# Designing a minibinder for a DUF3658 domain

The target was a DUF3658 domain-containing protein from Pseudomonadota.

Target sequence: MSSTDALDNFILDAVDSSWQKVAMVVAKAITDQGLEFPKSEDDAEFVASRIRLLVQAGHLEAAGDVSNWRFSEIRRAAISAGAA

Starting binder: SSEEESKKLERFMKLLLGFFIAYKEGGEDREFERRLFKNAKKAYKNLSEEQRKIVAKKLGQKDVYDFEEFLFSFLKKALNQ

Here is the predicted structure of the unmutated complex.
């Protein structure tokens, strides 16, 4: 399992059907001892990029401006409920 | 070893960053924030004196002694909001 797969699964497991702040998910991911991050990137921005991709793929819904993750919320989309 | 010491510093810096992100922008998950505070304080105490100086310098502080008290007083006040 790649490090990006592990992070994507972490994000999907942390997010439920209730709206929650992207920043809280980012904080949880970057402090988790079981996840590894690329050395060449800002960890928080890396997590935010994976969240944007999961929204684009239809696994998460977004409210606010996902390009500005500090002012955005996410929740599970109905179609992703069993995928993790 | 120096690899183990570097990991201790990295761990502390990630916990501190995560706490500030959660506190400033993450909304309400007080239990998670309390865990971060507890873990950050433990990780800080696990640093050598030299590493504590590096942390203070990275955060723009001149005096390591006052920095520790300032930081953890600030984090504690954040948890009570």
């Amino acid at each position: 399992m790649s490090s990006t797969d592990a992070l994507d699964n972490f994000i999907l497991d942390a997010v439920d059907s209730s709206w929650q702040k992207v920043a809280m998910v980012v904080a949880k991911a970057i402090t988790d001892q079981g996840l590894e991050f690329p050395k060449s990137e800002d960890d928080a921005e890396f997590v935010a990029s994976r969240i944007r991709l999961l929204v684009q793929a239809g696994h998460l819904e977004a409210a606010g401006d996902v390009s500005n993750w500090r002012f955005s919320e996410i929740r599970r989309a109905a179609i992703s409920a069993g995928a993790a | 070893s120096s690899e183990e010491e570097s990991k201790k510093l990295e761990r502390f810096m990630k916990l501190l960053l995560g706490f500030f992100i959660a506190y400033k922008e993450g909304g309400e998950d007080r239990e998670f924030e309390r865990r971060l505070f507890k873990n950050a304080k433990k990780a800080y105490k696990n640093l050598s004196e030299e590493q504590r100086k590096i942390v203070a310098k990275k955060l723009g502080q001149k005096d390591v002694y006052d920095f520790e008290e300032f930081l953890f007083s600030f984090l504690k006040k954040a948890l009570n909001q």

All structures and binding effects here were computed rather than measured, and may be mistaken.

## Helix 1 and the surface around target D43

The model suggested that K14L left affinity far lower than in the starting design, our first reference. In binder helix 1, K14 had formed a salt bridge with target D43. Leucine has no charge to pair with aspartate, which may explain why no reliable complex emerged.

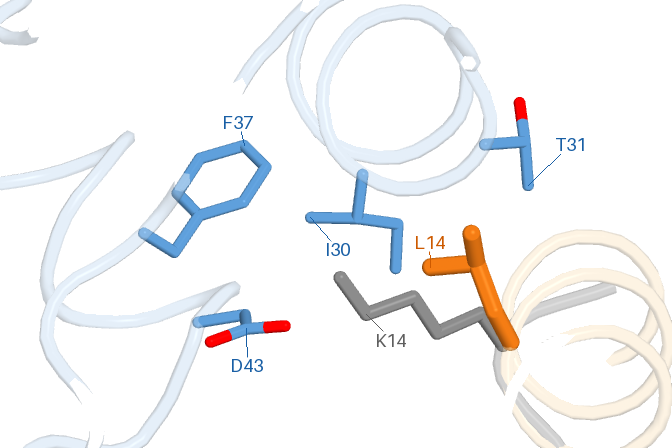
K14L on the reference pose near target I30, T31, F37 and D43, with the old side chain gray, the new one orange and target residues blue. Each close-up shows one of several predicted models, with close polar atoms joined by dashes; the text goes by what most predictions agree on, which may be fewer bonds.

With R11L/L15M/L17I in helix 1, binding was likely to be comparable. Binder position 11 kept touching target Q33 but lost its hydrogen bond to the T31 backbone. M15 reached Q33 as well as T31, while I17 only grazed I30, where leucine had rested. Gains and losses may have cancelled, and the reference stayed.

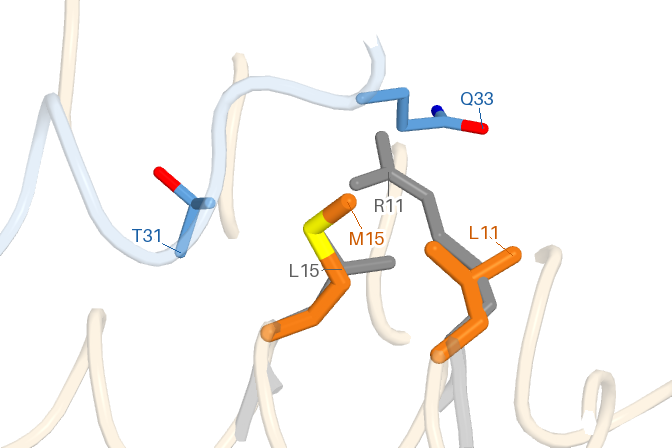
R11L and L15M beside target T31 and Q33.

Once I21V/A22W/G27E was in the sequence, predicted affinity was far lower, with no dependable binding arrangement. Binder I21 had lain against target A23, A27 and W69, A22 against M24, and the loop's G27 had brushed K21 and M24. A shorter valine, a bulky tryptophan or a less flexible loop could each have spoiled the fit.

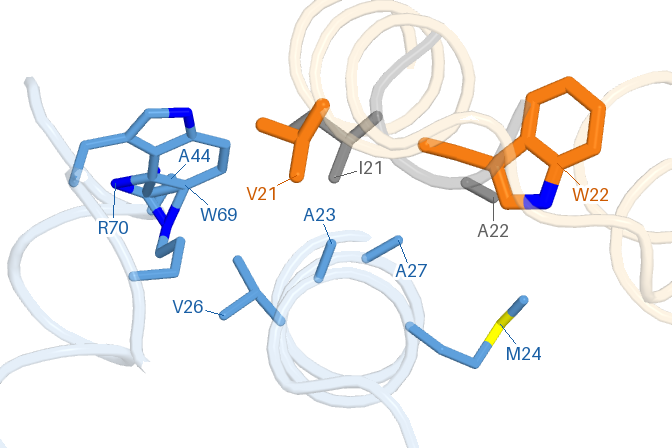
I21V and A22W near target A23, M24, A27 and W69.

The model indicated that K14R raised affinity, and this variant became the reference. Where lysine had made a salt bridge, arginine lay against target I30, F37 and D43. Binder D29 lost contact with target M24. Arginine's broad, flat guanidinium group probably covered more surface while keeping positive charge near the aspartate.

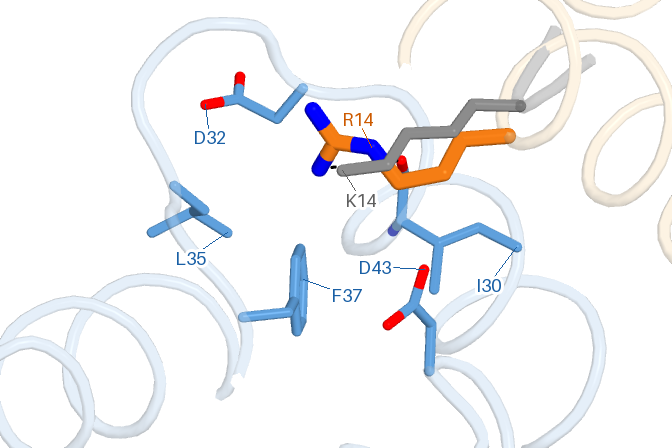
K14R among target I30, D32, L35, F37 and D43.

With R14S, binding was expected to be much poorer, and the binder could not be placed with confidence. Serine is short and neutral, so it presumably could not replace arginine's contacts with target I30, F37 and D43.

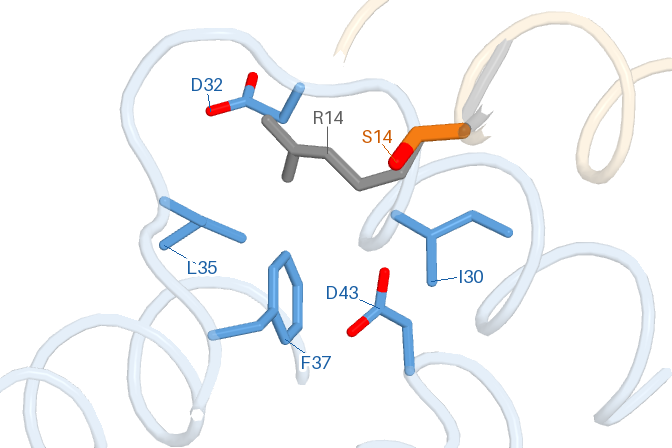
R14S overlaid on the reference pose near target I30, F37 and D43.

## Helix 3 and the contacts along helices 1 and 2

Once I54K was introduced, computed affinity was essentially unchanged, so the reference stood. Neither isoleucine nor lysine at this helix 3 position touched the target consistently, which probably explains why the added charge mattered little.

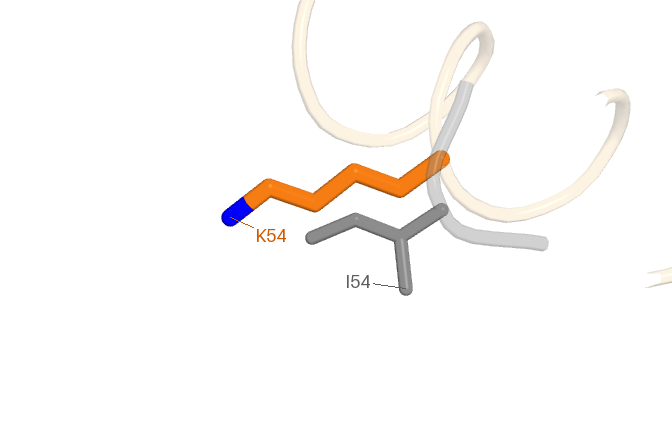
I54K, with no target residue near enough to draw.

The model suggested that R11D/L17P/I21A left affinity far lower, and it found no convincing complex. Binder R11 had engaged target T31 and Q33, L17 had met I30, and I21 had met A23, A27 and W69. Proline disrupts helices, alanine removes hydrophobic bulk and aspartate reverses the charge, but their effects could not be separated.

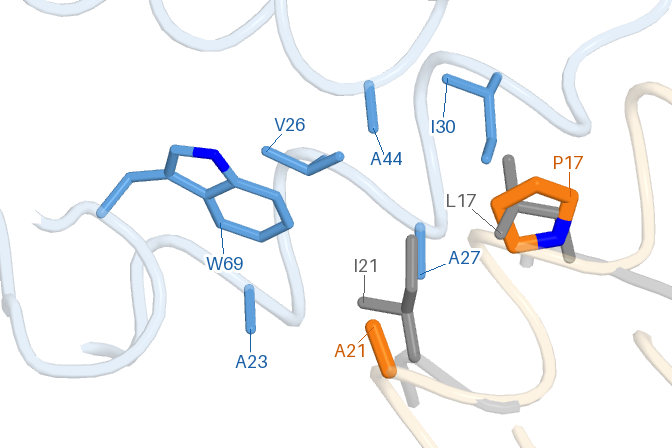
L17P and I21A on the reference pose near target A23, A27, I30 and W69.

If E25D was made, binding was likely to be similar. Aspartate in helix 1 preserved both glutamate's packing and its salt bridge with target R70, whose flexible side chain could plausibly accommodate a shorter partner. The reference retained E25.

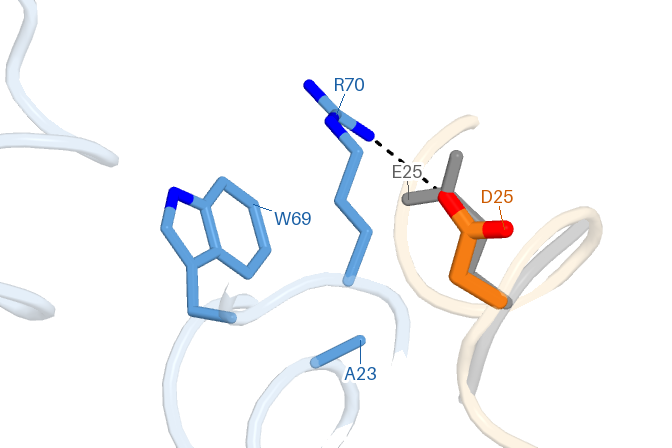
E25D beside target A23, W69 and R70.

With L15A/E25Q/L36E in place, predicted affinity fell steeply and no trustworthy complex formed. Binder L15 and L36, from helices 1 and 2, had both rested on target T31, while E25 had paired with R70. Shrinking one leucine and putting a charge in place of the other may have uncovered T31. Glutamine also gave up the ion pair, and no single cause was isolated.

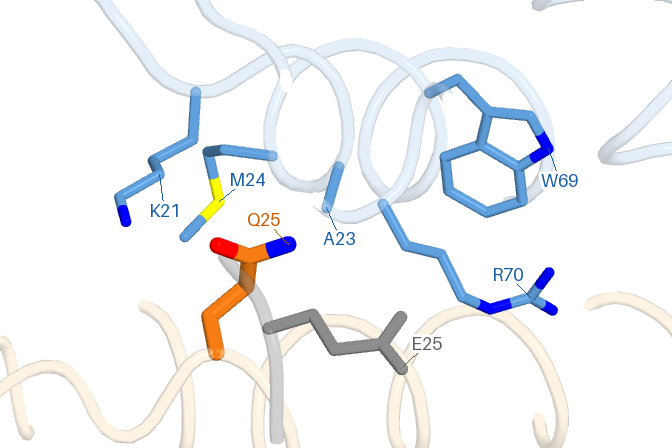
E25Q superimposed on the reference pose near target A23, W69 and R70.

## Helix 1 from target D43 to R70

According to the model, R14V left affinity far lower, with the binder's placement uncertain. Valine presumably lacked the reach to span target I30, F37 and D43. Together with the leucine and serine variants, this pointed to a need for length and positive charge at binder position 14.

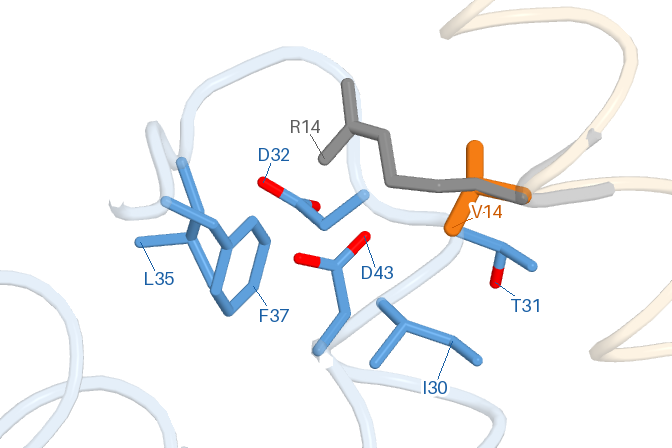
R14V on the reference pose near target I30, F37 and D43.

With E10R/R11Y/E25H, binding was likely to be better, and all three substitutions entered the reference. Binder E10 had made no lasting contact, whereas R10 formed a salt bridge with target D43. Y11 kept the Q33 contact without the hydrogen bond to T31, and H25 touched R70 without a salt bridge. Binder R14 also gained a hydrogen bond to the target's D32 backbone. Replacing an acid with a base near D43 was a plausible benefit, though it was never tested alone.

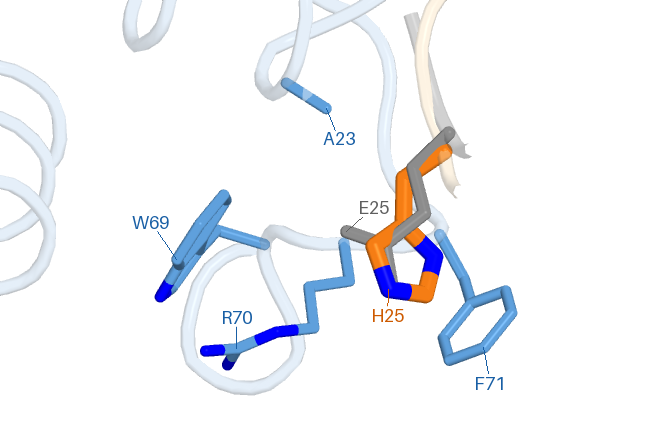
E25H near target A23, W69, R70 and F71.

## The binder loop and its flanking helices

Once G26Q was in the loop, expected affinity was about the same, and the substitution was not kept. Glycine had skimmed target K21, A23 and M24, while glutamine made no persistent contact. Binder H25 moved from R70 onto those same residues, perhaps compensating.

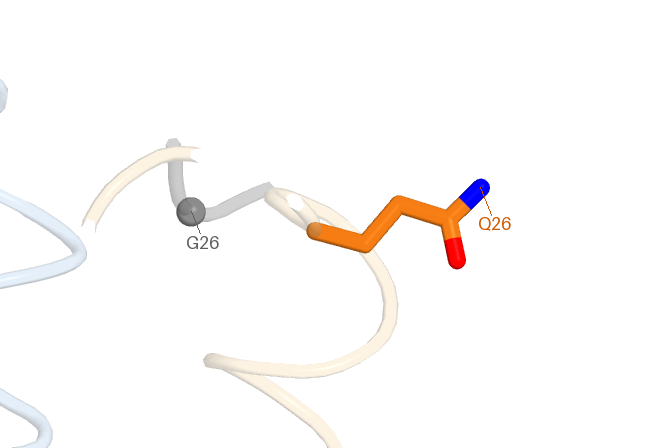
G26Q, with the old binder laid onto the new pose and no target residue close enough to show.

The model suggested that A22L/H25E/L36N left affinity much lower. The binder shifted, and these positions lost their respective contacts with target M24, R70 and T31. Binder R14 also lost its hydrogen bond to D32, and I21 left W69. Since glutamate had been tolerated at position 25 earlier, crowding by L22 or the polarity of N36 seemed likelier causes.

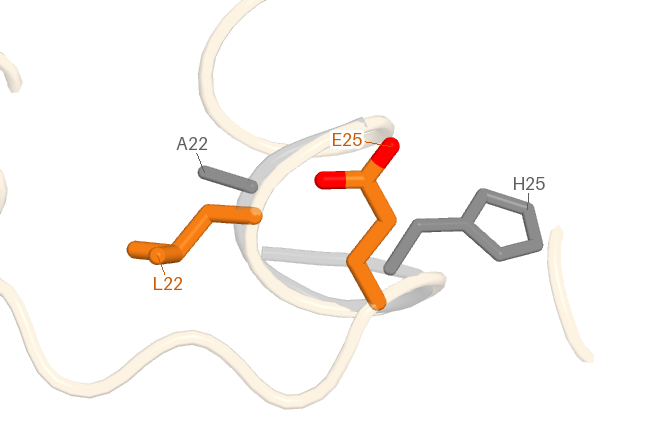
H25E and A22L, with the old binder laid onto the new pose and no target residue within drawing range.

If R10E/Y11N/R14H was made, binding was likely to be far poorer, and no credible complex was found. Binder R10 had paired with target D43 and Y11 had touched Q33. R14 had hydrogen-bonded to the I30 and D32 backbones and lain against I30, F37 and D43. Losing both arginines near D43 was a reasonable explanation, although N11 may have contributed.

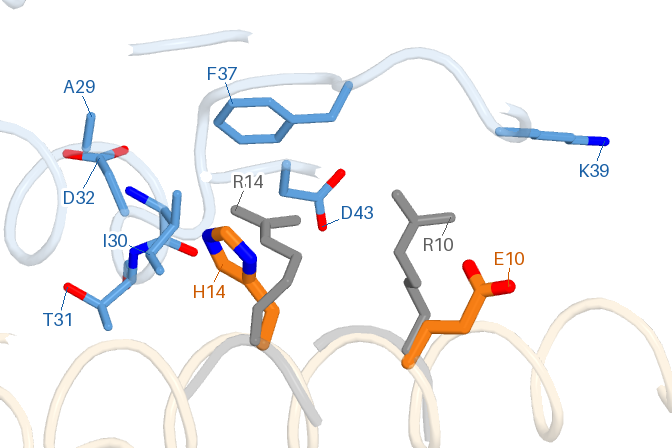
R14H and R10E on the reference pose near target I30, D32, F37, K39 and D43.

Once F32R was in helix 2, predicted affinity dropped sharply. Phenylalanine had covered target M24, A27 and K28, but arginine held no stable contact and the binder adopted a different pose. This largely nonpolar patch, edged by a lysine, probably disfavored a positive charge.

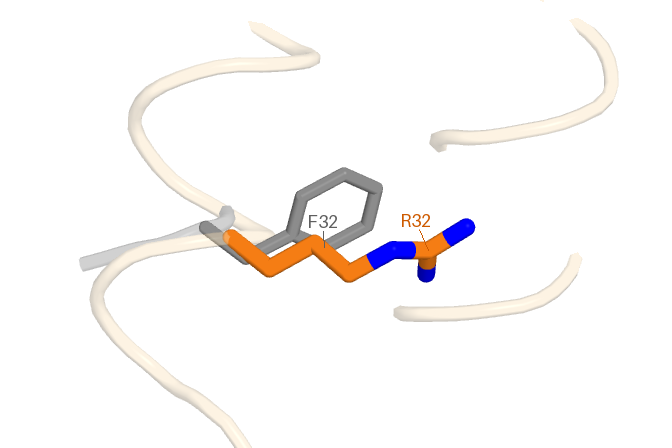
F32R, with the old binder laid onto the new pose and no nearby target residue to display.

## The end of helix 1 and target A23 to A27

The model indicated that A22V left affinity higher, making this variant the reference. Valine touched target M24 just as alanine had, so the contacts alone did not explain the gain. Its extra methyl groups may have fitted more snugly against the methionine.

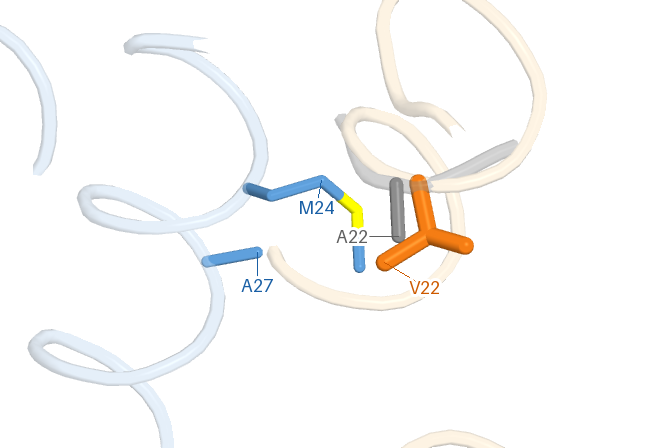
A22V beside target M24 and A27.

With I21L, binding was likely to be comparable. Leucine kept target A27 and W69 but traded A23 for V26. Binder H25 gained contact with F71 and D29 with M24, while R14 lost its hydrogen bond to D32. The site apparently accepted either hydrophobic isomer, and the reference kept I21.

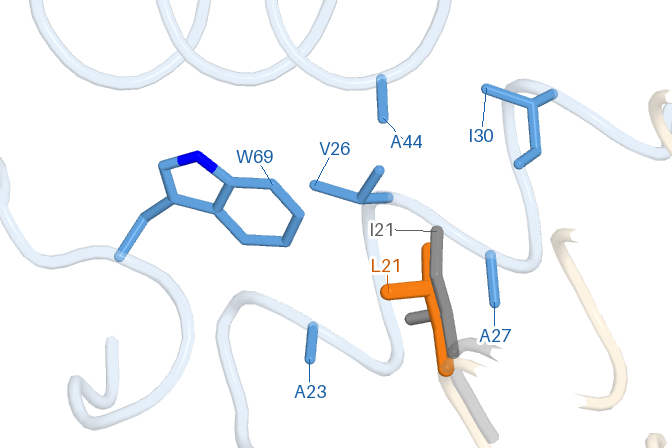
I21L among target A23, V26, A27, I30 and W69.

## What the target favors

The best design carried E10R/R11Y/K14R/A22V/E25H. It was predicted to bind far better than the start, with a confidently modelled interface.

Final binder: SSEEESKKLRYFMRLLLGFFIVYKHGGEDREFERRLFKNAKKAYKNLSEEQRKIVAKKLGQKDVYDFEEFLFSFLKKALNQ

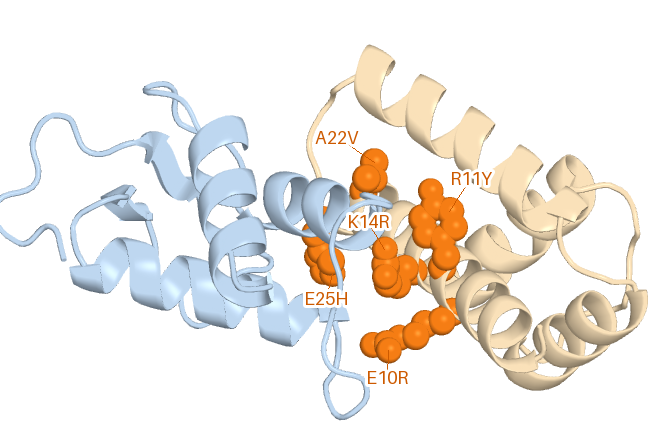
The final complex, with the target pale blue, the binder pale orange and side chains differing from the start as orange spheres.

The predictions favored long, basic side chains near target D43. In the final model, binder R14 lay against F37 and D43 and hydrogen-bonded to the I30 and D32 backbones. R10 paired with D43, touched K39 and hydrogen-bonded to the F37 and P38 backbones.

Along the target helix, they favored hydrophobic coverage: binder L15 and L36 on T31, L17 on I30, isoleucine or leucine at 21 against A27 and W69, valine at 22 on M24, and F32 across M24, A27 and K28. Binder D29 added a salt bridge to K28. The edges appeared more permissive, with arginine, leucine or tyrosine at 11 meeting Q33, and glutamate, aspartate or histidine at 25 meeting R70.

The clearest things to avoid were leucine, serine or valine at binder position 14 and arginine at 32. Proline within helix 1, smaller residues at 15 or 21, bulkier ones than valine at 22 and polar ones at 36 also accompanied large predicted losses, though only in combination with other substitutions.